Designing a nanobody against a UPF0033 domain protein

A lysine on a helix of the target, a UPF0033 domain-containing protein from Pasteurellaceae, meets all three binding loops of the starting nanobody. Everything that follows, structures and outcomes alike, is a model's prediction, plausible but untested by experiment.

Target sequence: MDYQLDTRNYRCPLPLLMIKKALSTLTEDDSLLVLISTETAIKDIEQLCGTLNCFCQQNEDRSFILYKRSK

Starting nanobody, numbered sequentially rather than by an antibody scheme: EVQLVESGGGLVQPGGSLTLSCAASGFTSDIDFMAWYRQAPGKKRELVAGIFSGGVTLYMDSVKGRFTISRDNAKNSVYLQMNSLRAEDTAVYYCAASESFDDPPGYWGQGTLVTVSS

Co-folded model of the target and the binder:
């Protein structure tokens, strides 16, 4: 199932925390499209994905698609 | 005693609208995340929409633009406005809540049935 999380109106650290929460509610069959503001650094999203052991791919300017890795 | 009480389910025609409500009580700390899940017969329970205390929303793509989640922090209540309902939206809808950012929802209502049928 495909999901969307819009964090564009929020400042750090809230977007990163909300991404962590959203991923905790999803399964490996799900994807998460995240919208970020100019304040949220792309590198921070990439580091978070590495920490959470998930795949992430920049989809458009200021958006990422995240997938959980297989168990 | 922690309780989540759903209301607003019913029978509606395709293209119709319903508003689901969920009132939370008995929590000793702030409720960080509230959400609506649904489960249709023979299917897994799936997240429909969620909302954080700060107002950030999370939607399943298939309902975005048709469903709107909102919350009233003063009442610890969450609402799901469902518009343009389709037969595939037929399910039992569950209110869920989480007190901690790191945990999936640990508190669940008993569910309210939404039937979309002509």
């Amino acid at each position: 199932m495909d999901y969307q999380l819009d964090t564009r109106n929020y400042r750090c650290p809230l977007p990163l925390l909300m991404i962590k929460k959203a991923l905790s509610t999803l399964t490996e069959d799900d994807s998460l499209l995240v919208l970020i503001s100019t304040e949220t650094a792309i590198k921070d999203i990439e580091q978070l994905c590495g920490t959470l052991n998930c795949f992430c791919q920049q989809n458009e300017d200021r958006s990422f698609i995240l997938y959980k890795r297989s168990k | 005693e922690v309780q989540l009480v759903e209301s607003g389910g019913g029978l509606v025609q395709p293209g119709g609208s319903l508003t689901l409500s969920c009132a939370a009580s008995g929590f000793t700390s702030d409720i960080d995340f509230m959400a609506w899940y649904r489960q249709a017969p023979g299917k897994k329970r799936e997240l429909v929409a969620g909302i954080f205390s700060g107002g950030v929303t999370l939607y399943m793509d298939s309902v975005k633009g048709r469903f709107t989640i909102s919350r009233d922090n003063a009442k610890n209540s969450v609402y799901l406005q469902m518009n343009s309902l389709r037969a595939e939206d037929t399910a039992v809808y569950y209110c869920a809540a989480s007190e901690s950012f790191d945990d999936p929802p640990g508190y669940w209502g008993q569910g309210t049935l939404v039937t979309v049928s002509s």

That lysine is target K21. The binder's F33 in CDR1 and F52 in CDR2 rest against it, while CDR3 supplies hydrogen bonds. Nearby, CDR2 and the framework follow the target's first strand.

What happens with L58H/S100W/P104Q, given that binder L58 rests on target L5 and A22, S100 has a backbone hydrogen bond with target K21, and P104 grazes target S24? The mutant is predicted to bind far worse, and the start remains the running best. No reliable pose emerges, so the contacts cannot say which replacement is responsible.

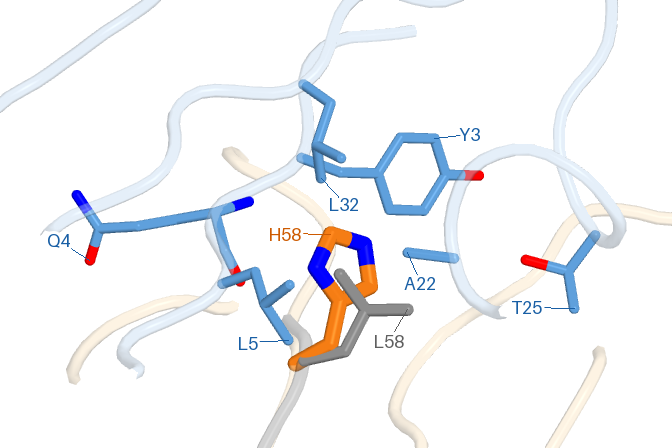
L58H overlaid on the earlier pose near target L5 and A22, with the old side chain gray, the new one orange and target residues blue. Dashes in these pictures mark polar contacts in a single prediction; a bond that most other predictions lack is treated as absent in the text.

How does G54Q/V56F/L58S fare, when binder G54 and V56 have backbone hydrogen bonds with target Y10, V56 touches target L5, Y10 and M18, and L58 meets target L5 and A22? Predicted binding is reduced. The pose is uncertain, though crowding at 56 or lost nonpolar contact at 58 could contribute.

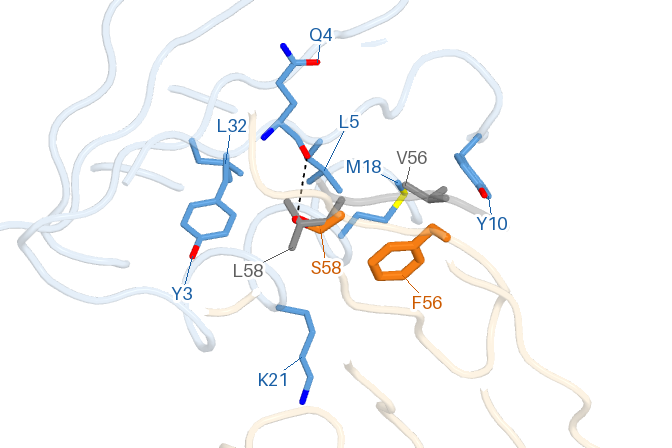
V56F and L58S near target L5, Y10 and M18.

What if L58Y alone replaces the leucine lying on target L5 and A22? This mutant is predicted to bind better and becomes the running best. The tyrosine lies against target Y3 and A22 and hydrogen bonds to target T25, which binder L47 and P105 now also touch. These gains seem to outweigh the contacts that binder Y59 and K64 lose with target Q4.

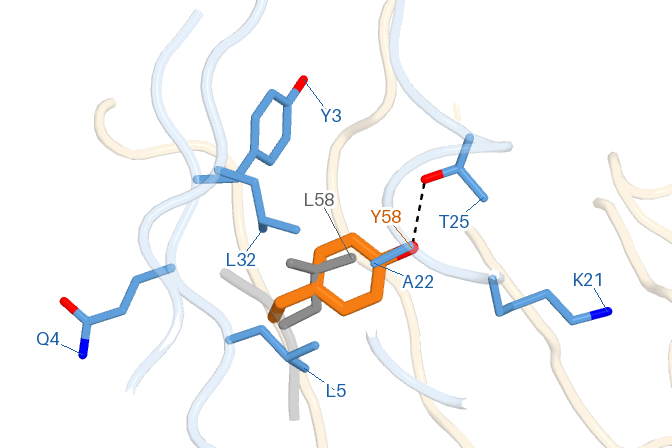
L58Y among target Y3, L5, A22 and T25.

Binder Y59 skims the target's first strand, D102 has a backbone hydrogen bond with target K21, and D103 forms salt bridges with target K20 and K21. What does Y59I/D102V/D103L do? It is predicted to weaken binding greatly, leaving no dependable pose. Removing negative charge beside the lysines is a plausible cause, although no replacement is isolated.

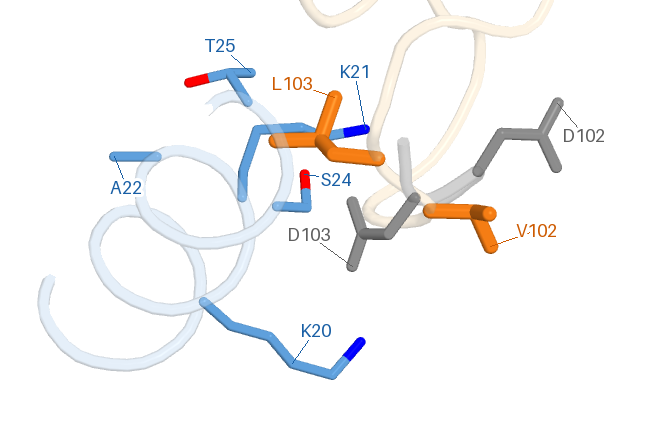
D103L and D102V overlaid on the earlier pose near target K20, K21 and S24.

What about F52Y/D103E, which alters the ring lying on target M18 and K21 and the acid paired with target K20 and K21? Predicted binding is sharply reduced, and the binder cannot be placed with confidence. An added hydroxyl and a longer acid are modest changes, suggesting that at least one of these positions needs a precise fit.

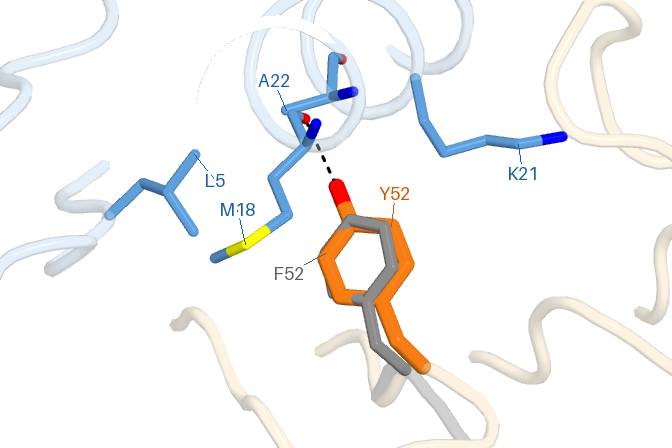
F52Y beside target M18 and K21.

How does D102F do alone, replacing the aspartate that has a backbone hydrogen bond with target K21? It is predicted to be strongly deleterious. There is no trustworthy pose to explain why, but in this design the aspartate may help position CDR3.

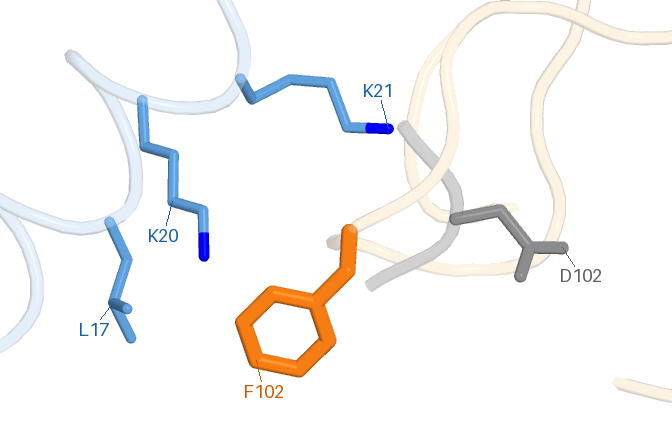
D102F near target L17, K20 and K21.

Binder F33 covers target K21 and T25, so what follows from F33S? The mutant is predicted to bind much more weakly, with no settled pose. Serine is probably too small and polar to replace a ring against the lysine's hydrocarbon stem.

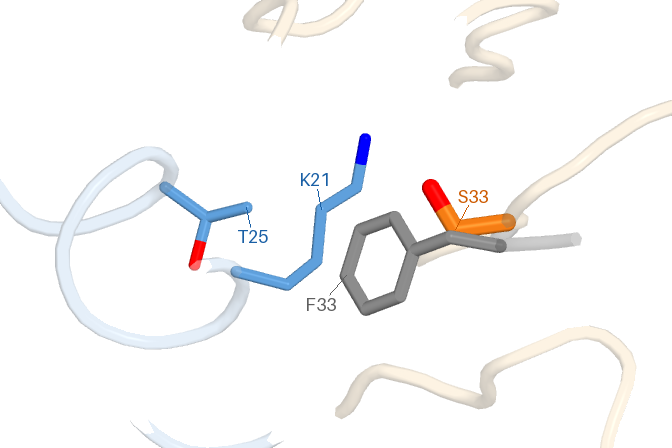
F33S beside target K21 and T25.

What comes of Y59L/D102H, changing the tyrosine that brushes target D2, Y3 and Q4 and the aspartate bonded to target K21? The pair is predicted to bind worse. Leucine brushes the same residues, while histidine loses the hydrogen bond and only grazes target K20 and K21, which points tentatively to position 102.

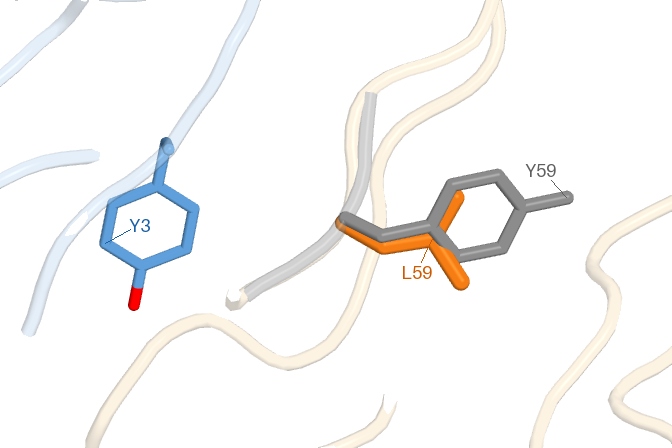
Y59L beside target Y3.

Where does V56G/D102F lead, with binder V56 resting on target Y10 and M18 and D102 bonded to target K21? Predicted binding is reduced. Glycine takes over from binder G54 in making a backbone hydrogen bond with target Y10, and phenylalanine touches target L17 and K20. Binder Y59 regains its bond to target Q4, but binder Y58 leaves target Y3. The new contacts apparently fail to repay the lost packing and charge.

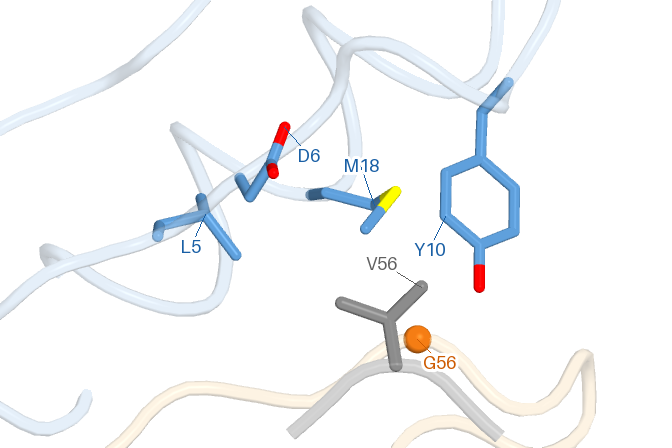
V56G near target Y10 and M18.

What if D102E lengthens the acid bonded to target K21 while keeping its charge? This is predicted to weaken binding. The glutamate scarcely reaches target K21 and S24, and the backbone hydrogen bond is gone, so charge alone seems insufficient here.

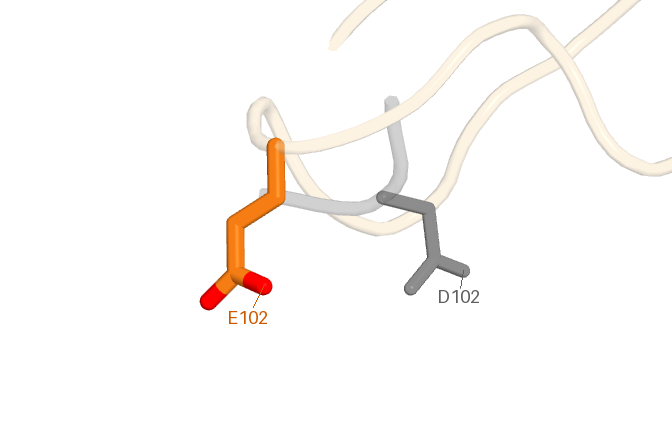
D102E with the old binder overlaid on the new pose and no target residue close enough to draw.

Binder G54 has a backbone hydrogen bond with target Y10, V56 rests on target Y10 and M18, and Y58 meets target Y3, A22 and T25. What does G54E/V56A/Y58L bring? The mutant is predicted to bind more tightly, and all three replacements carry forward. Glutamate keeps the backbone bond and lies along target Y10, L14 and M18. Alanine retains valine's contacts and adds a backbone bond with target Y10, and leucine returns to target L5 and A22. Binder Y59 again pairs with target Q4, and binder D102 gains a salt bridge with target K20, though binder L47 leaves target T25. CDR2 may simply seat better, but the credit cannot be divided.

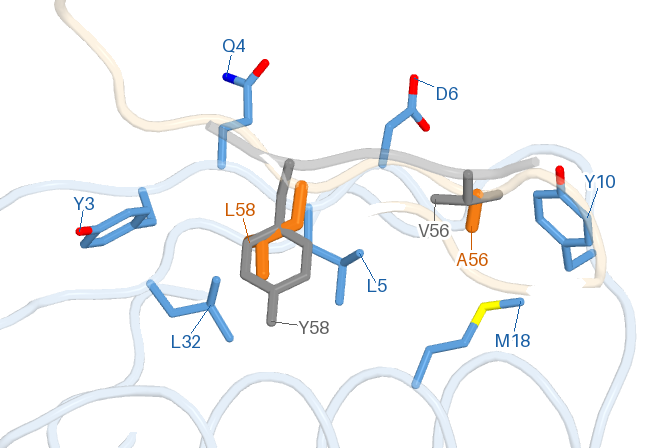
Y58L and V56A near target Y3, L5, Y10 and M18.

How does this running best respond to L58N/S100D, where the leucine touches target L5 and A22 and the serine has a backbone bond with target K21? The mutant is predicted to bind far worse and has no convincing pose. Asparagine may suit this nonpolar patch poorly, as may histidine and serine, though each comes with other replacements.

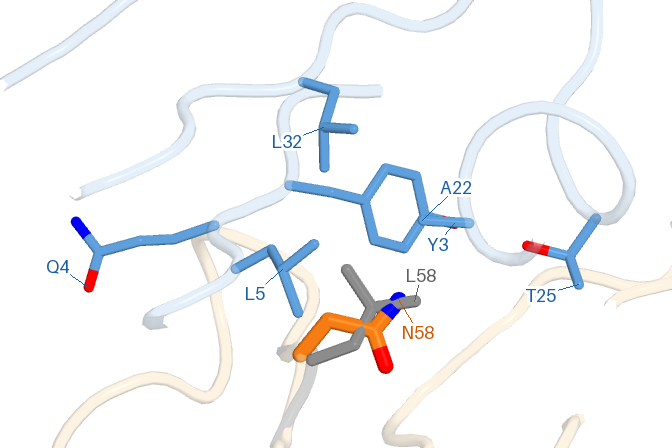
L58N overlaid on the earlier pose near target L5 and A22.

What of T57I/Y59I, when binder T57 only skims target Q4, L5 and D6, and Y59 pairs backbone to backbone with target Q4? Predicted binding is improved, making this the running best. The contacts stay the same and do not explain the gain. Isoleucine favors extended backbones, so the pair might steady the binder's strand.

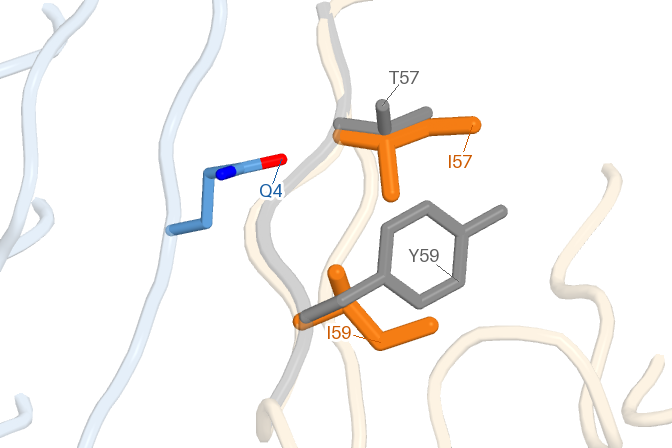
Y59I and T57I beside target Q4.

Binder D102 now only grazes target K21 and S24, so what does D102F do in this setting? It is predicted to be roughly neutral and is not kept. The ring settles against target K20. The same replacement was very costly earlier, perhaps because the aspartate then held a hydrogen bond that it now lacks.

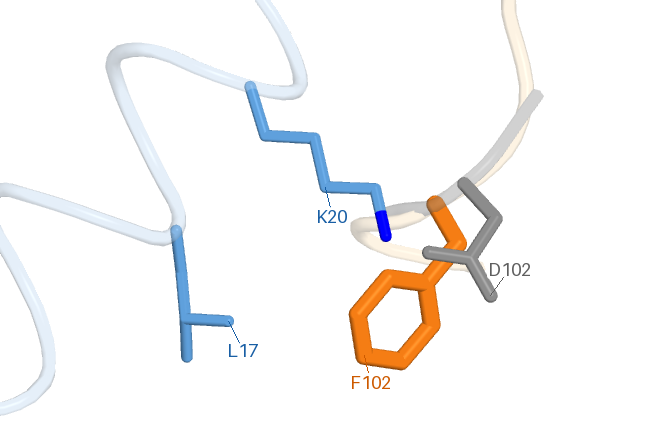
D102F near target L17 and K20.

What happens when L58F puts a ring in place of the leucine on target L5 and A22? The mutant is predicted to bind more weakly. Phenylalanine keeps those neighbors and adds target Y3, L26 and L32, so more contact need not mean a better fit. The earlier tyrosine may have benefited from its hydroxyl or from different surroundings in CDR2.

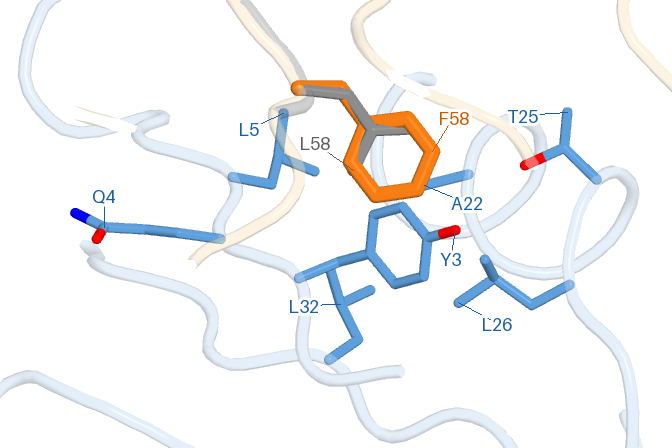
L58F among target Y3, L5, A22, L26 and L32.

Binder E54 lies on target Y10, L14 and M18, F101 on target L17, and P104 on target S24. What follows from E54G/F101G/P104G? Predicted binding is essentially unchanged, and the running best stays. Those side-chain contacts vanish, but the backbone bond with target Y10 survives. New backbone bonds, from binder G104 to target S24 and binder E99 to target K21, may compensate.

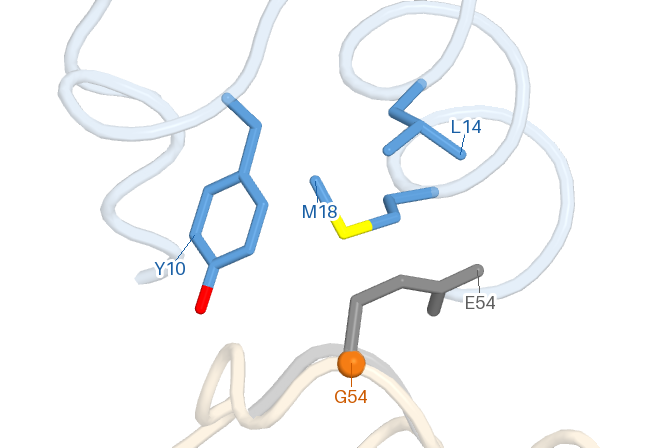
E54G near target Y10, L14 and M18.

How does A56S/D102L/D103E fare, given that binder A56 touches target Y10 and M18, D102 skims target K21 and S24, and D103 has a backbone bond with target K21? It is predicted to be deleterious. Serine retains only target M18, leucine makes little contact, and the new glutamate finds no steady partner. Binder E54 trades target L14 for a salt bridge with target K21, while binder F33 loses that lysine and binder F52 loses target M18. The interface seems to shift at the expense of its aromatic packing.

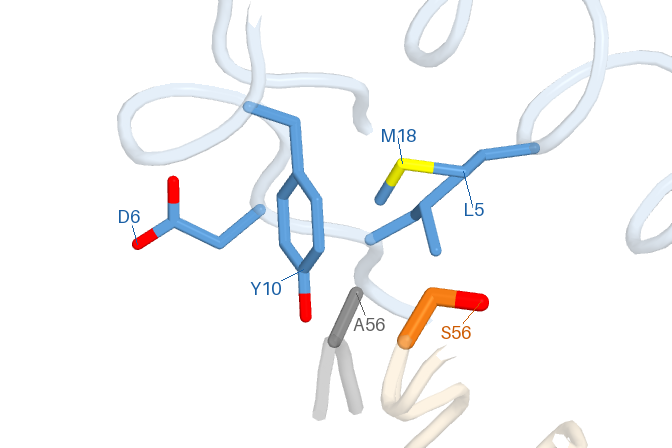
A56S near target Y10 and M18.

The best design overall carries G54E/V56A/T57I/Y59I. It is predicted to bind far better than the start, with a confidently modelled interface.

Final sequence: EVQLVESGGGLVQPGGSLTLSCAASGFTSDIDFMAWYRQAPGKKRELVAGIFSEGAILIMDSVKGRFTISRDNAKNSVYLQMNSLRAEDTAVYYCAASESFDDPPGYWGQGTLVTVSS

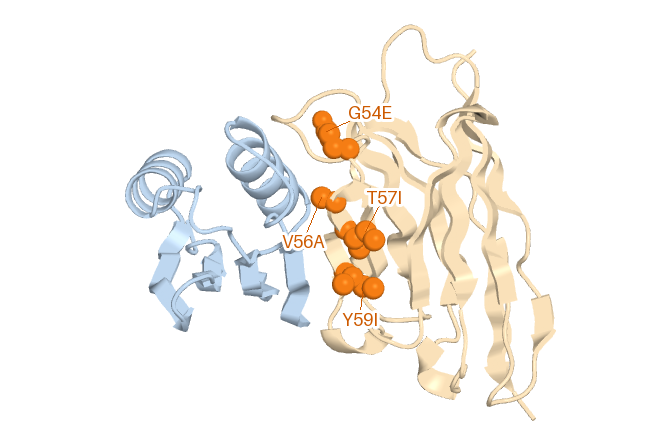
The final complex, with the target pale blue, the binder pale orange and side chains that differ from the start as orange spheres.

What, then, does this target want? The predictions favor phenylalanines at binder 33 and 52 around target K21, with the clearest evidence for 33, and hydrogen bonds to that lysine from binder S98, S100 and D103. Along the target's first strand, they favor backbone pairing and isoleucines at binder 57 and 59, alongside framework L47, M60, D61 and K64, which go unvaried. Near target Y10 and M18, a small nonpolar residue at binder 56 works together with glutamate at 54 and leucine at 58, though the glutamate is not shown to be essential and tyrosine at 58 helps in the starting design.

The predictions argue against shrinking binder F33, and against phenylalanine at 58 in the final setting. Small polar residues at 58 and replacements of binder D103 also fare poorly, though only tested in combinations. Aspartate remains the safest choice at binder 102, where the predicted cost of a change depends on the rest of the design.